Client: The target is a bacterial DNA-binding transcriptional regulator of the HxlR family. Its largely helical site mixes oily side chains with lysines and glutamates, so a binder faces both groups that shed water readily and groups that are costly to bury.

The target sequence is: MGLNFRSNCAISSALDLIGDKWSLLILRDMMFFGKKTFSEFAASEEKIATNILSDRLSNLEEAGIIKKGKLPDNKKTNIYSLTPKGITFLPSLIEVILWSDRNLAEHITPENKLLADIIKKDKHSFTEMMYAKLEKEIIIK

The starting nanobody is: QLQLVESGGGLVQAGGSMRLSCAASRNTFYFIPGWHRQAPGKQRELVAKILYGFSEYADSVKGRFTISRDNTKNTVYLQMNSLKVEDTAVYYCAAFEFSLNKYYWGQGTQVTVSS

Folding the sequences together gives this model.
Amino acid sequence: MGLNFRSNCAISSALDLIGDKWSLLILRDMMFFGKKTFSEFAASEEKIATNILSDRLSNLEEAGIIKKGKLPDNKKTNIYSLTPKGITFLPSLIEVILWSDRNLAEHITPENKLLADIIKKDKHSFTEMMYAKLEKEIIIK
Amino acid sequence: QLQLVESGGGLVQAGGSMRLSCAASRNTFYFIPGWHRQAPGKQRELVAKILYGFSEYADSVKGRFTISRDNTKNTVYLQMNSLKVEDTAVYYCAAFEFSLNKYYWGQGTQVTVSS
């Protein structure tokens, strides 16, 4: 299924790429949990169905947000990695975390609260540290 | 699966110091490693945890205990200084995995602080 933009609106265009229930969780899993393989993504607590996961990974790849490949020292396993374009979504995902901390506090766990508290102490430094980490983990360029 | 093994506990006099170690079976960068403790007849309580190099401590240990980690050895440490009899407990290494909402626990190591 190819990319299909409903309008030229910035918000609408972002939603057409990542506005489903699963795409941002895949990005969360890659950015914050270090996941790289289909089986790792499928094991998330939200329990994404494999056909949906396959479709969302394909769409993210077509959008240039992730790229499929193999580890340099393990040619048997397909992996997904963030592209430089994909990594630039990190600040937006951080704002989602902070919004949830402010507005959904009674639903989220104490461990998510810790992450939000760390970010709030110095959002810029946290974002730069994570950006540097993710750039070092680009296996497929 | 993450496996955690504690070491370094034992007997120490009040005012002394002790370092606990927790060997992890793999890198814990994407986890929240921490230490919990349980005194006899008490509920298990958080002592310290570390996420992305940022640390949080229980009020009762602030300024006395330091959590750290060595990613090259997959090891998490708890440096305990100015120990008090009240610090006597079984200390458990823990790590939280966000994606599964799941804690992994070590077997525990006894720390006994004598007056």

How should I read the comparisons between its variants?

Consultant: Every structure and outcome here is a computed prediction, with no measurement behind it. Each design is made from the best one so far, the template, and compared with it. Numbering is sequential along each chain and follows no antibody scheme.

Client: Take Y52D, in CDR2. The binder's Tyr52 lies against the target's Leu115, Phe126, Met129 and Met130. Briefly, what does the mutation do to predicted binding?

Consultant: It is predicted to impair it. No reliable bound arrangement emerges, so there are no new contacts to describe. Aspartate is short and charged, and probably cannot cover this oily helical patch or repay the cost of losing its water there.

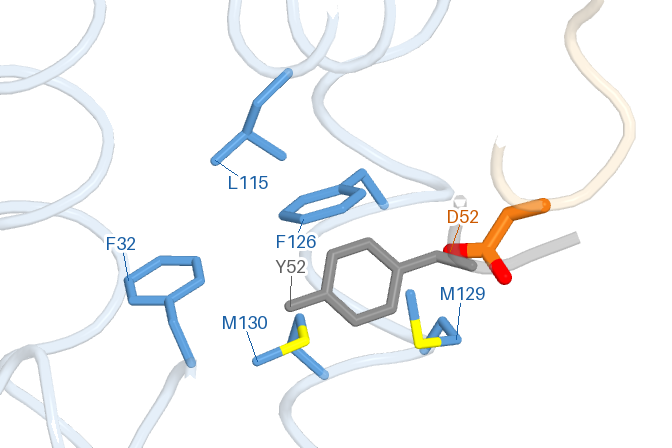
Y52D, with the old side chain in gray, the new one in orange, and target residues Phe32, Leu115, Phe126, Met129 and Met130 in blue. The close-ups each come from a single predicted structure, whose polar contacts are dashed; the discussion ignores those that don't recur across predictions.

Client: Now Y30N, F96Y and L100D together. In CDR1, Tyr30 touches the target's Phe32, Phe33, Gly34 and Lys133 and hydrogen-bonds to Glu137. In CDR3, Phe96 meets target Glu111, while Leu100 grazes Ala43 and Glu45. Would this design be expected to bind less well than the template?

Consultant: Yes, weaker binding is predicted, and the binder's placement becomes uncertain. Losing the Tyr30 ring could be costly, as could putting aspartate near target Glu45, but neither effect is isolated.

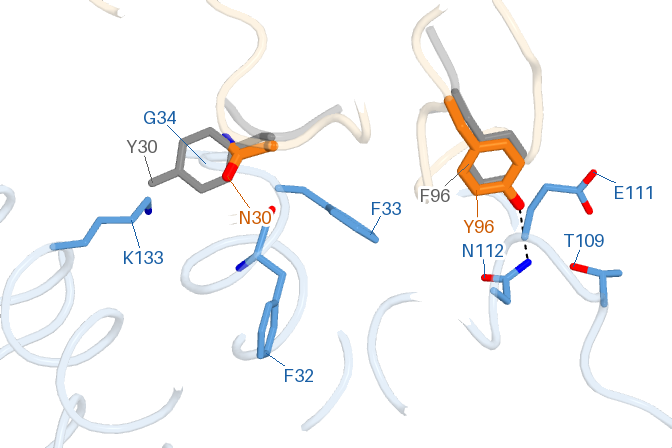
Y30N and F96Y, with target residues including Phe32, Phe33, Glu111 and Lys133.

Client: The binder's Gly53, in CDR2, has no lasting contact with the target. Does G53E give better computed affinity than the template has?

Consultant: Yes, better predicted affinity. Glu53 rests against target Met129, probably through the hydrocarbon part of its side chain. The binder also gains packing from Tyr30 onto target Glu137 and from Phe54 onto target Phe126, so the benefit may be spread across the interface. G53E is carried forward.

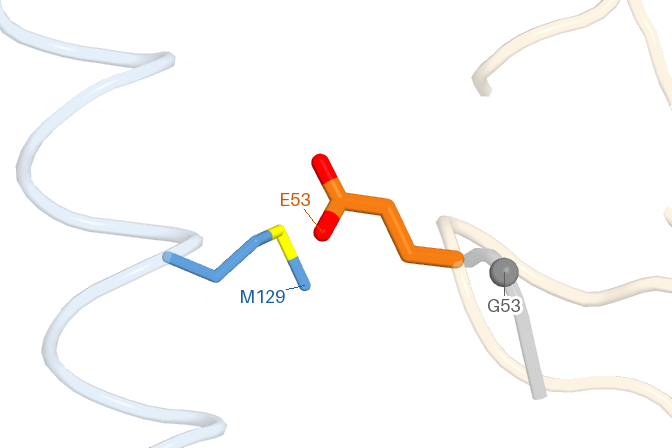
G53E beside target Met129.

Client: In CDR3, Ser99 touches target Phe33 and shares a backbone-to-backbone hydrogen bond with target Glu45. After S99V, how well is the nanobody expected to bind?

Consultant: Probably less well than before, and the prediction settles on no clear complex. Valine branches close to the backbone and lacks a hydroxyl, so it may fit poorly where the binder's loop runs so near a target loop.

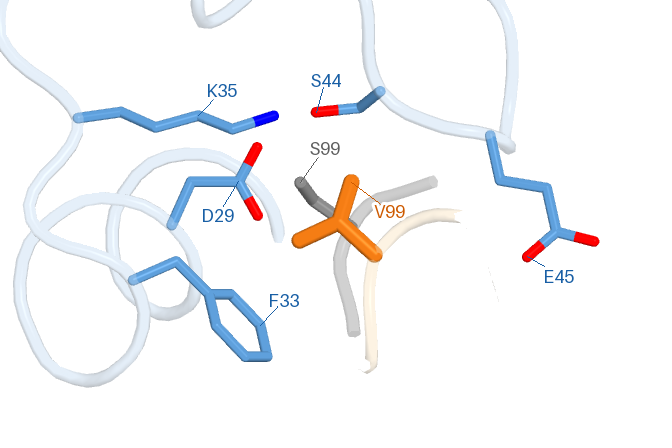
S99V among target Asp29, Phe33, Lys35, Ser44 and Glu45.

Client: In this template, the binder's Tyr52 hydrogen-bonds to the backbone of target Phe32, besides touching Leu115, Phe126, Met129 and Met130. Would Y52L likely compromise the modelled hold on the target?

Consultant: Yes, the hold is expected to weaken, with no dependable bound position. Leucine is oily, so that property alone seems insufficient. Tyrosine's reach, flat ring and hydroxyl may all matter.

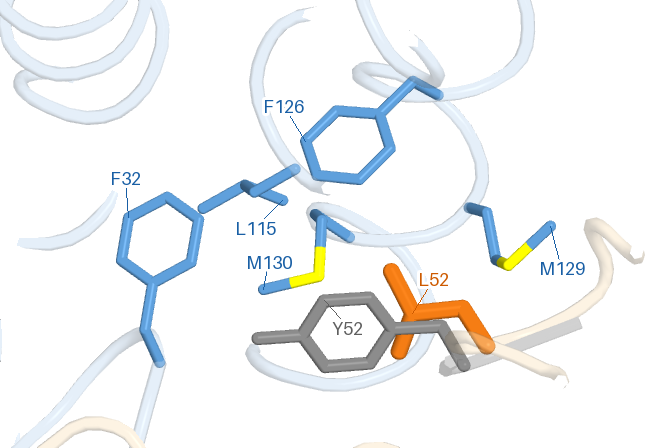
Y52L with target Phe32, Leu115, Phe126, Met129 and Met130.

Client: The binder's Pro33, in CDR1, makes no consistent target contact. In brief, P33V and binding?

Consultant: A large predicted improvement. Val33 makes no consistent contact either. Elsewhere, binder Phe54 gains target Met129 and binder Leu100 settles against Ala43, while binder Leu51 and Tyr52 lose Leu114 and Leu115, respectively. These shifts do not readily explain so large a gain. Replacing proline restores a backbone NH and frees the chain's geometry, which might help position the binding loops. P33V joins G53E in the template.

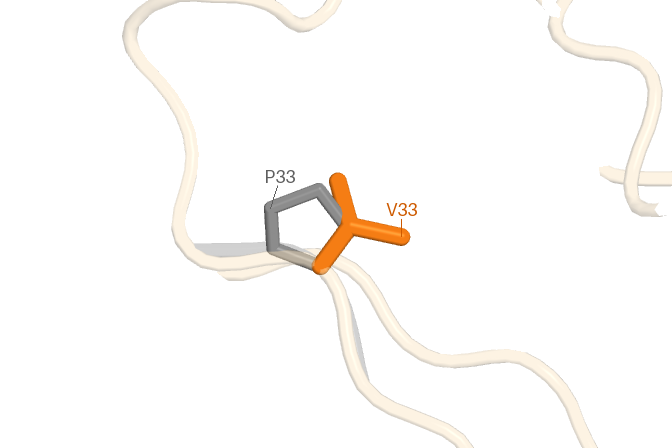
P33V, with no target residue near enough to be drawn.

Client: Phe29, also in CDR1, leans on target Lys133. Would the F29L design be expected to bind less well than the template?

Consultant: Yes, weaker binding is predicted. Leu29 only brushes Lys133. A lysine has a long hydrocarbon stem beneath its charge, and a broad ring probably covers that stem better than leucine does.

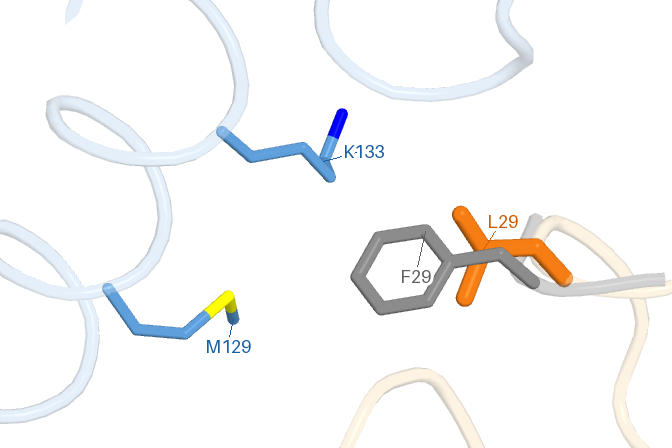
F29L near target Met129 and Lys133.

Client: In CDR2, Phe54 sits against the target's Ile118, Phe126 and Met129. Does F54L improve on the template's predicted affinity?

Consultant: No, the computed affinity is poorer. Leu54 keeps the same partners, although binder Tyr30 loses its packing against target Lys133. The contacts at position 54 do not explain the decline; a subtle change in how the binder sits is possible.

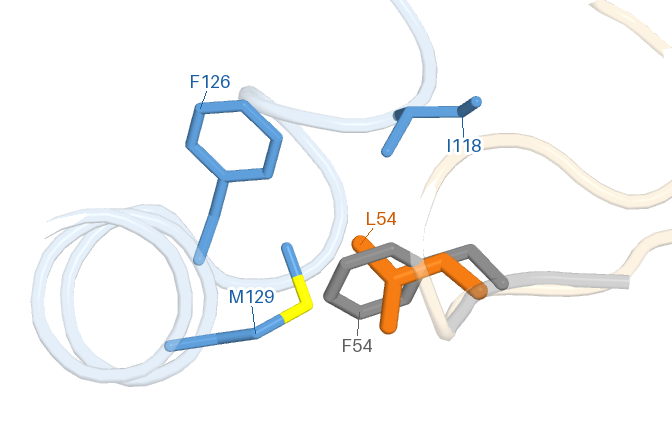
F54L with target Ile118, Phe126 and Met129.

Client: Consider L51F, Y52N and F98N together. Binder Leu51 touches target Leu115 and Ile118. Tyr52 hydrogen-bonds to the target's Phe32 backbone and covers Phe126, Met129 and Met130. In CDR3, Phe98 meets target Phe33, Glu111 and Asn112. After these mutations, how well is the nanobody expected to bind?

Consultant: Far less well, by prediction, and it cannot be placed on the target with confidence. Exchanging rings for small polar amides probably removes much of the packing, and phenylalanine may crowd position 51. The individual effects cannot be separated.

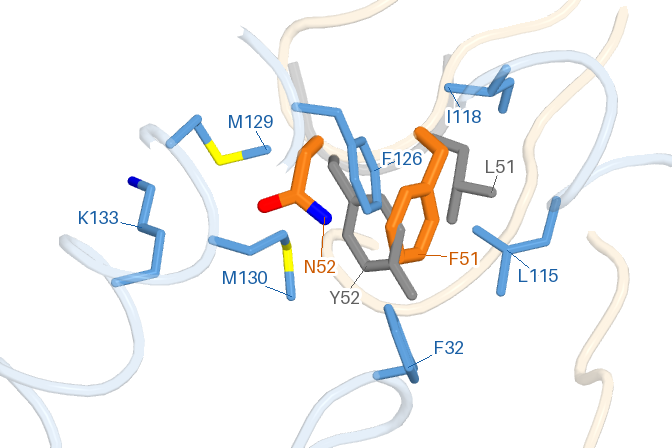
L51F and Y52N, with target residues including Leu115, Ile118, Phe126 and Met130.

Client: Another design combines L51I, E56I and F96Y. In CDR2, Leu51 contacts target Leu115 and Ile118, and Glu56 hardly reaches Leu114. Binder Phe96 lies against target Glu111. Would these mutations likely compromise the predicted hold?

Consultant: Unlikely; the modelled hold tightens. Ile51 keeps Ile118 but loses Leu115, Ile56 covers Leu114 and Ile118, and Tyr96 stays against Glu111. Replacing a charge beside an oily helix face plausibly helps, though this design alone cannot assign the credit. All three mutations enter the template.

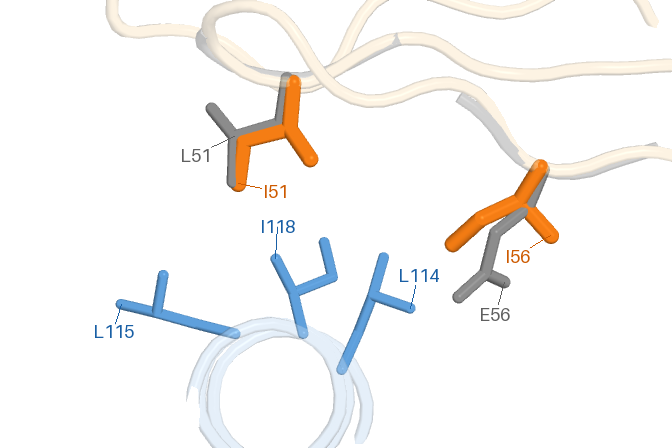
L51I and E56I alongside target Leu114, Leu115 and Ile118.

Client: I56E puts glutamate back where binder Ile56 now touches target Leu114 and Ile118. Briefly, its effect on binding?

Consultant: It impairs predicted binding. Glu56 forms a salt bridge with target Lys121 but gives up the hydrophobic contacts. Surface ion pairs compete with water, and this one apparently cannot make up for the lost packing. Because only position 56 changes, the comparison supports a contribution from Ile56 itself, which stays.

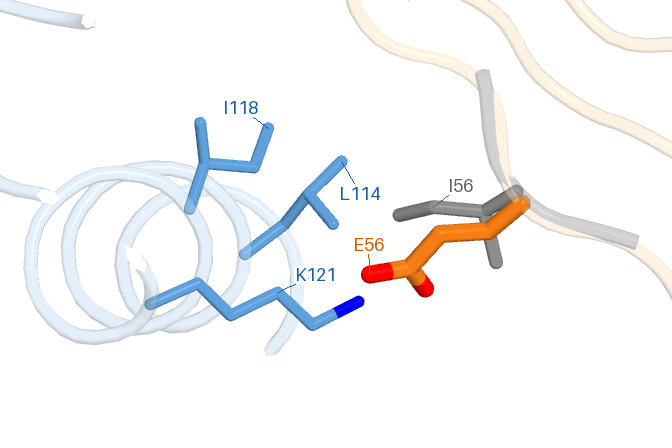
I56E with target Leu114, Ile118 and Lys121.

Client: What about Y52L in the present template? Binder Tyr52 still hydrogen-bonds to the target's Phe32 backbone and touches Phe126, Met129 and Met130. Would this design be expected to bind less well?

Consultant: Yes, weaker binding is predicted. This time a bound structure is available: Leu52 keeps Phe126 and Met129 but loses Met130 and the hydrogen bond, while binder Ile51 picks up target Leu115. That suggests leucine does only part of tyrosine's job.

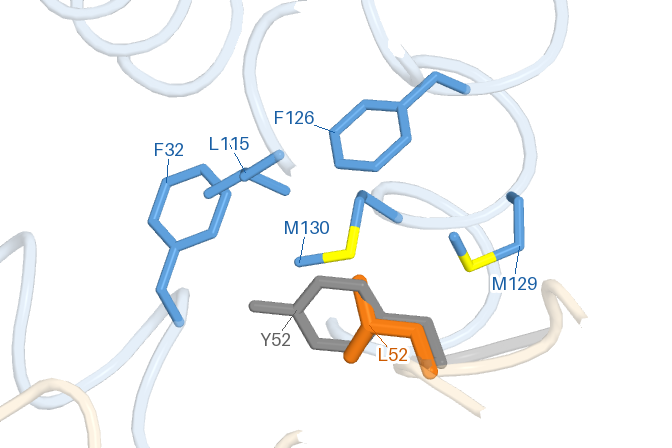
Y52L amid target Phe32, Leu115, Phe126, Met129 and Met130.

Client: Binder Phe54 still contacts target Ile118, Phe126 and Met129. Does F54I give better computed affinity than the template has?

Consultant: No, about equal predicted affinity. Ile54 retains Ile118 and Phe126 and lets go of Met129. A ring therefore seems dispensable here, even though leucine fares worse in an earlier template. Either side-chain shape or the changed neighbors could account for the difference. The template keeps Phe54.

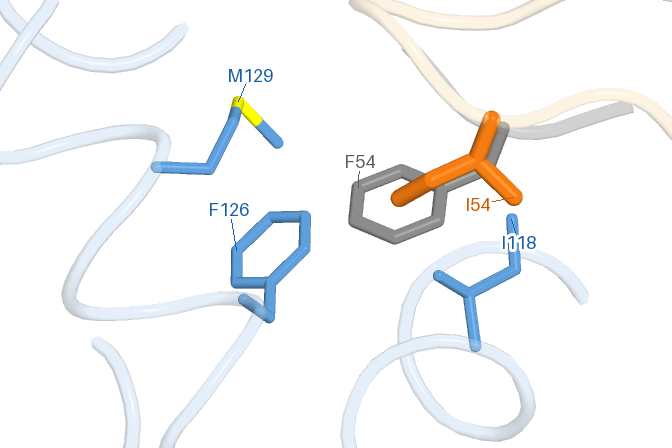
F54I beside target Ile118, Phe126 and Met129.

Client: Take Y52V, E53S and E97W together. Binder Tyr52 has its bond to target Phe32 and its contacts with Phe126, Met129 and Met130. Glu53 also touches target Met129, and Glu97 in CDR3 skims target Lys35. How well is the nanobody expected to bind afterward?

Consultant: Probably far less well; the prediction yields no trustworthy arrangement of the pair. Losing Tyr52 is a plausible cause, given the single mutations there, but shortening residue 53 or adding a bulky tryptophan could contribute.

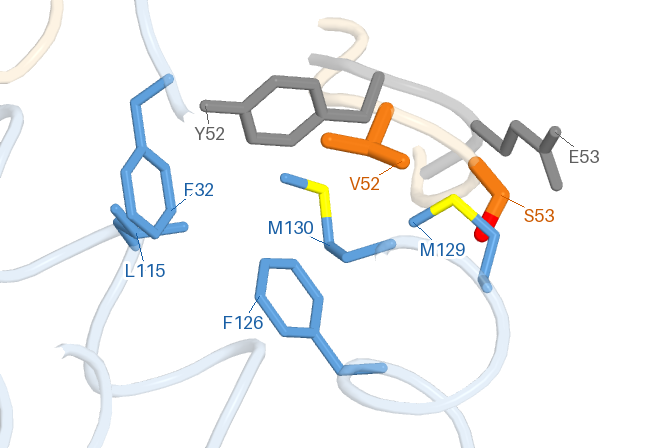
Y52V and E53S with target Phe32, Leu115, Phe126, Met129 and Met130.

Client: In CDR3, Asn101 makes only glancing contact with the target's loop residues Glu45 and Thr109. Would N101Y likely compromise the modelled hold?

Consultant: Unlikely; the predicted hold stays about the same. Tyr101 lies more fully against both residues, but binder Phe98 loses target Asn112, so gain and loss may cancel. The template keeps Asn101.

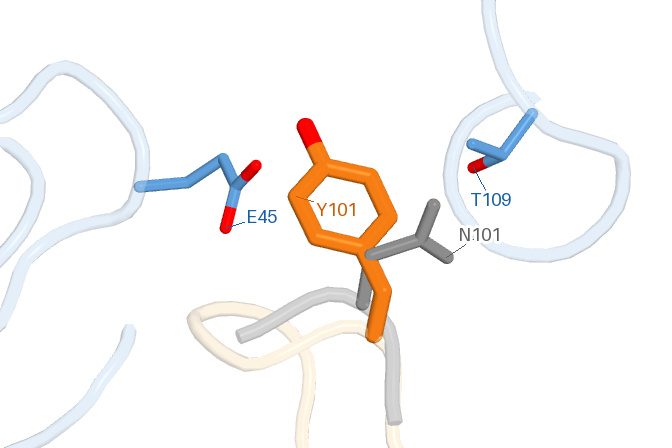
N101Y near target Glu45 and Thr109.

Client: Which design ranks best overall?

Consultant: The one carrying P33V, L51I, G53E, E56I and F96Y. It is predicted to bind far better than the starting nanobody, and its interface is modelled with confidence.

Its sequence is: QLQLVESGGGLVQAGGSMRLSCAASRNTFYFIVGWHRQAPGKQRELVAKIIYEFSIYADSVKGRFTISRDNTKNTVYLQMNSLKVEDTAVYYCAAYEFSLNKYYWGQGTQVTVSS

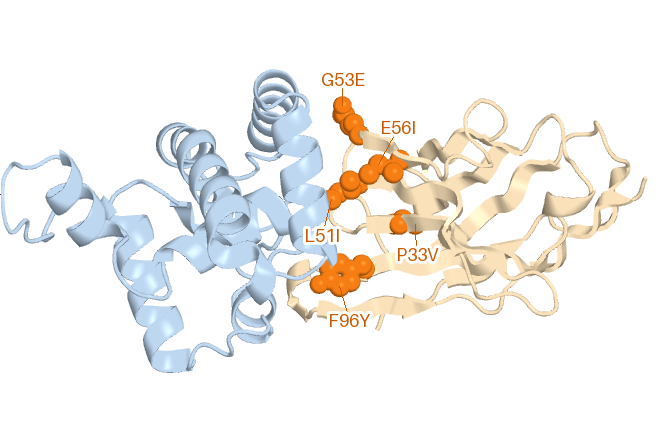
The whole final complex, with the target in pale blue, the binder in pale orange and the side chains that differ from the start as orange spheres.

Client: So what does this target want from a binder?

Consultant: The predictions favor a largely hydrophobic CDR2 over the target's helical Leu114, Ile118, Phe126, Met129 and Met130. On the binder, that means tyrosine at 52 for packing plus a hydrogen bond, phenylalanine or isoleucine at 54, and isoleucine at 56. They also prefer glutamate to glycine at 53, and strongly prefer valine to proline at 33, apparently for an indirect reason.

In CDR1, they favor phenylalanine at 29 against target Lys133, and in CDR3, a small serine at 99 beside target Glu45. The binder's Tyr30 and Phe98 rings both cover target Phe33, while Ile51 meets Ile118 and Tyr96 meets Glu111, although none of those binder positions is varied alone.

The predictions argue against replacing Tyr52 with something shorter, whether charged or oily, and against leucine at 29 or 54, valine at 99, or trading the packing at 56 for a salt bridge.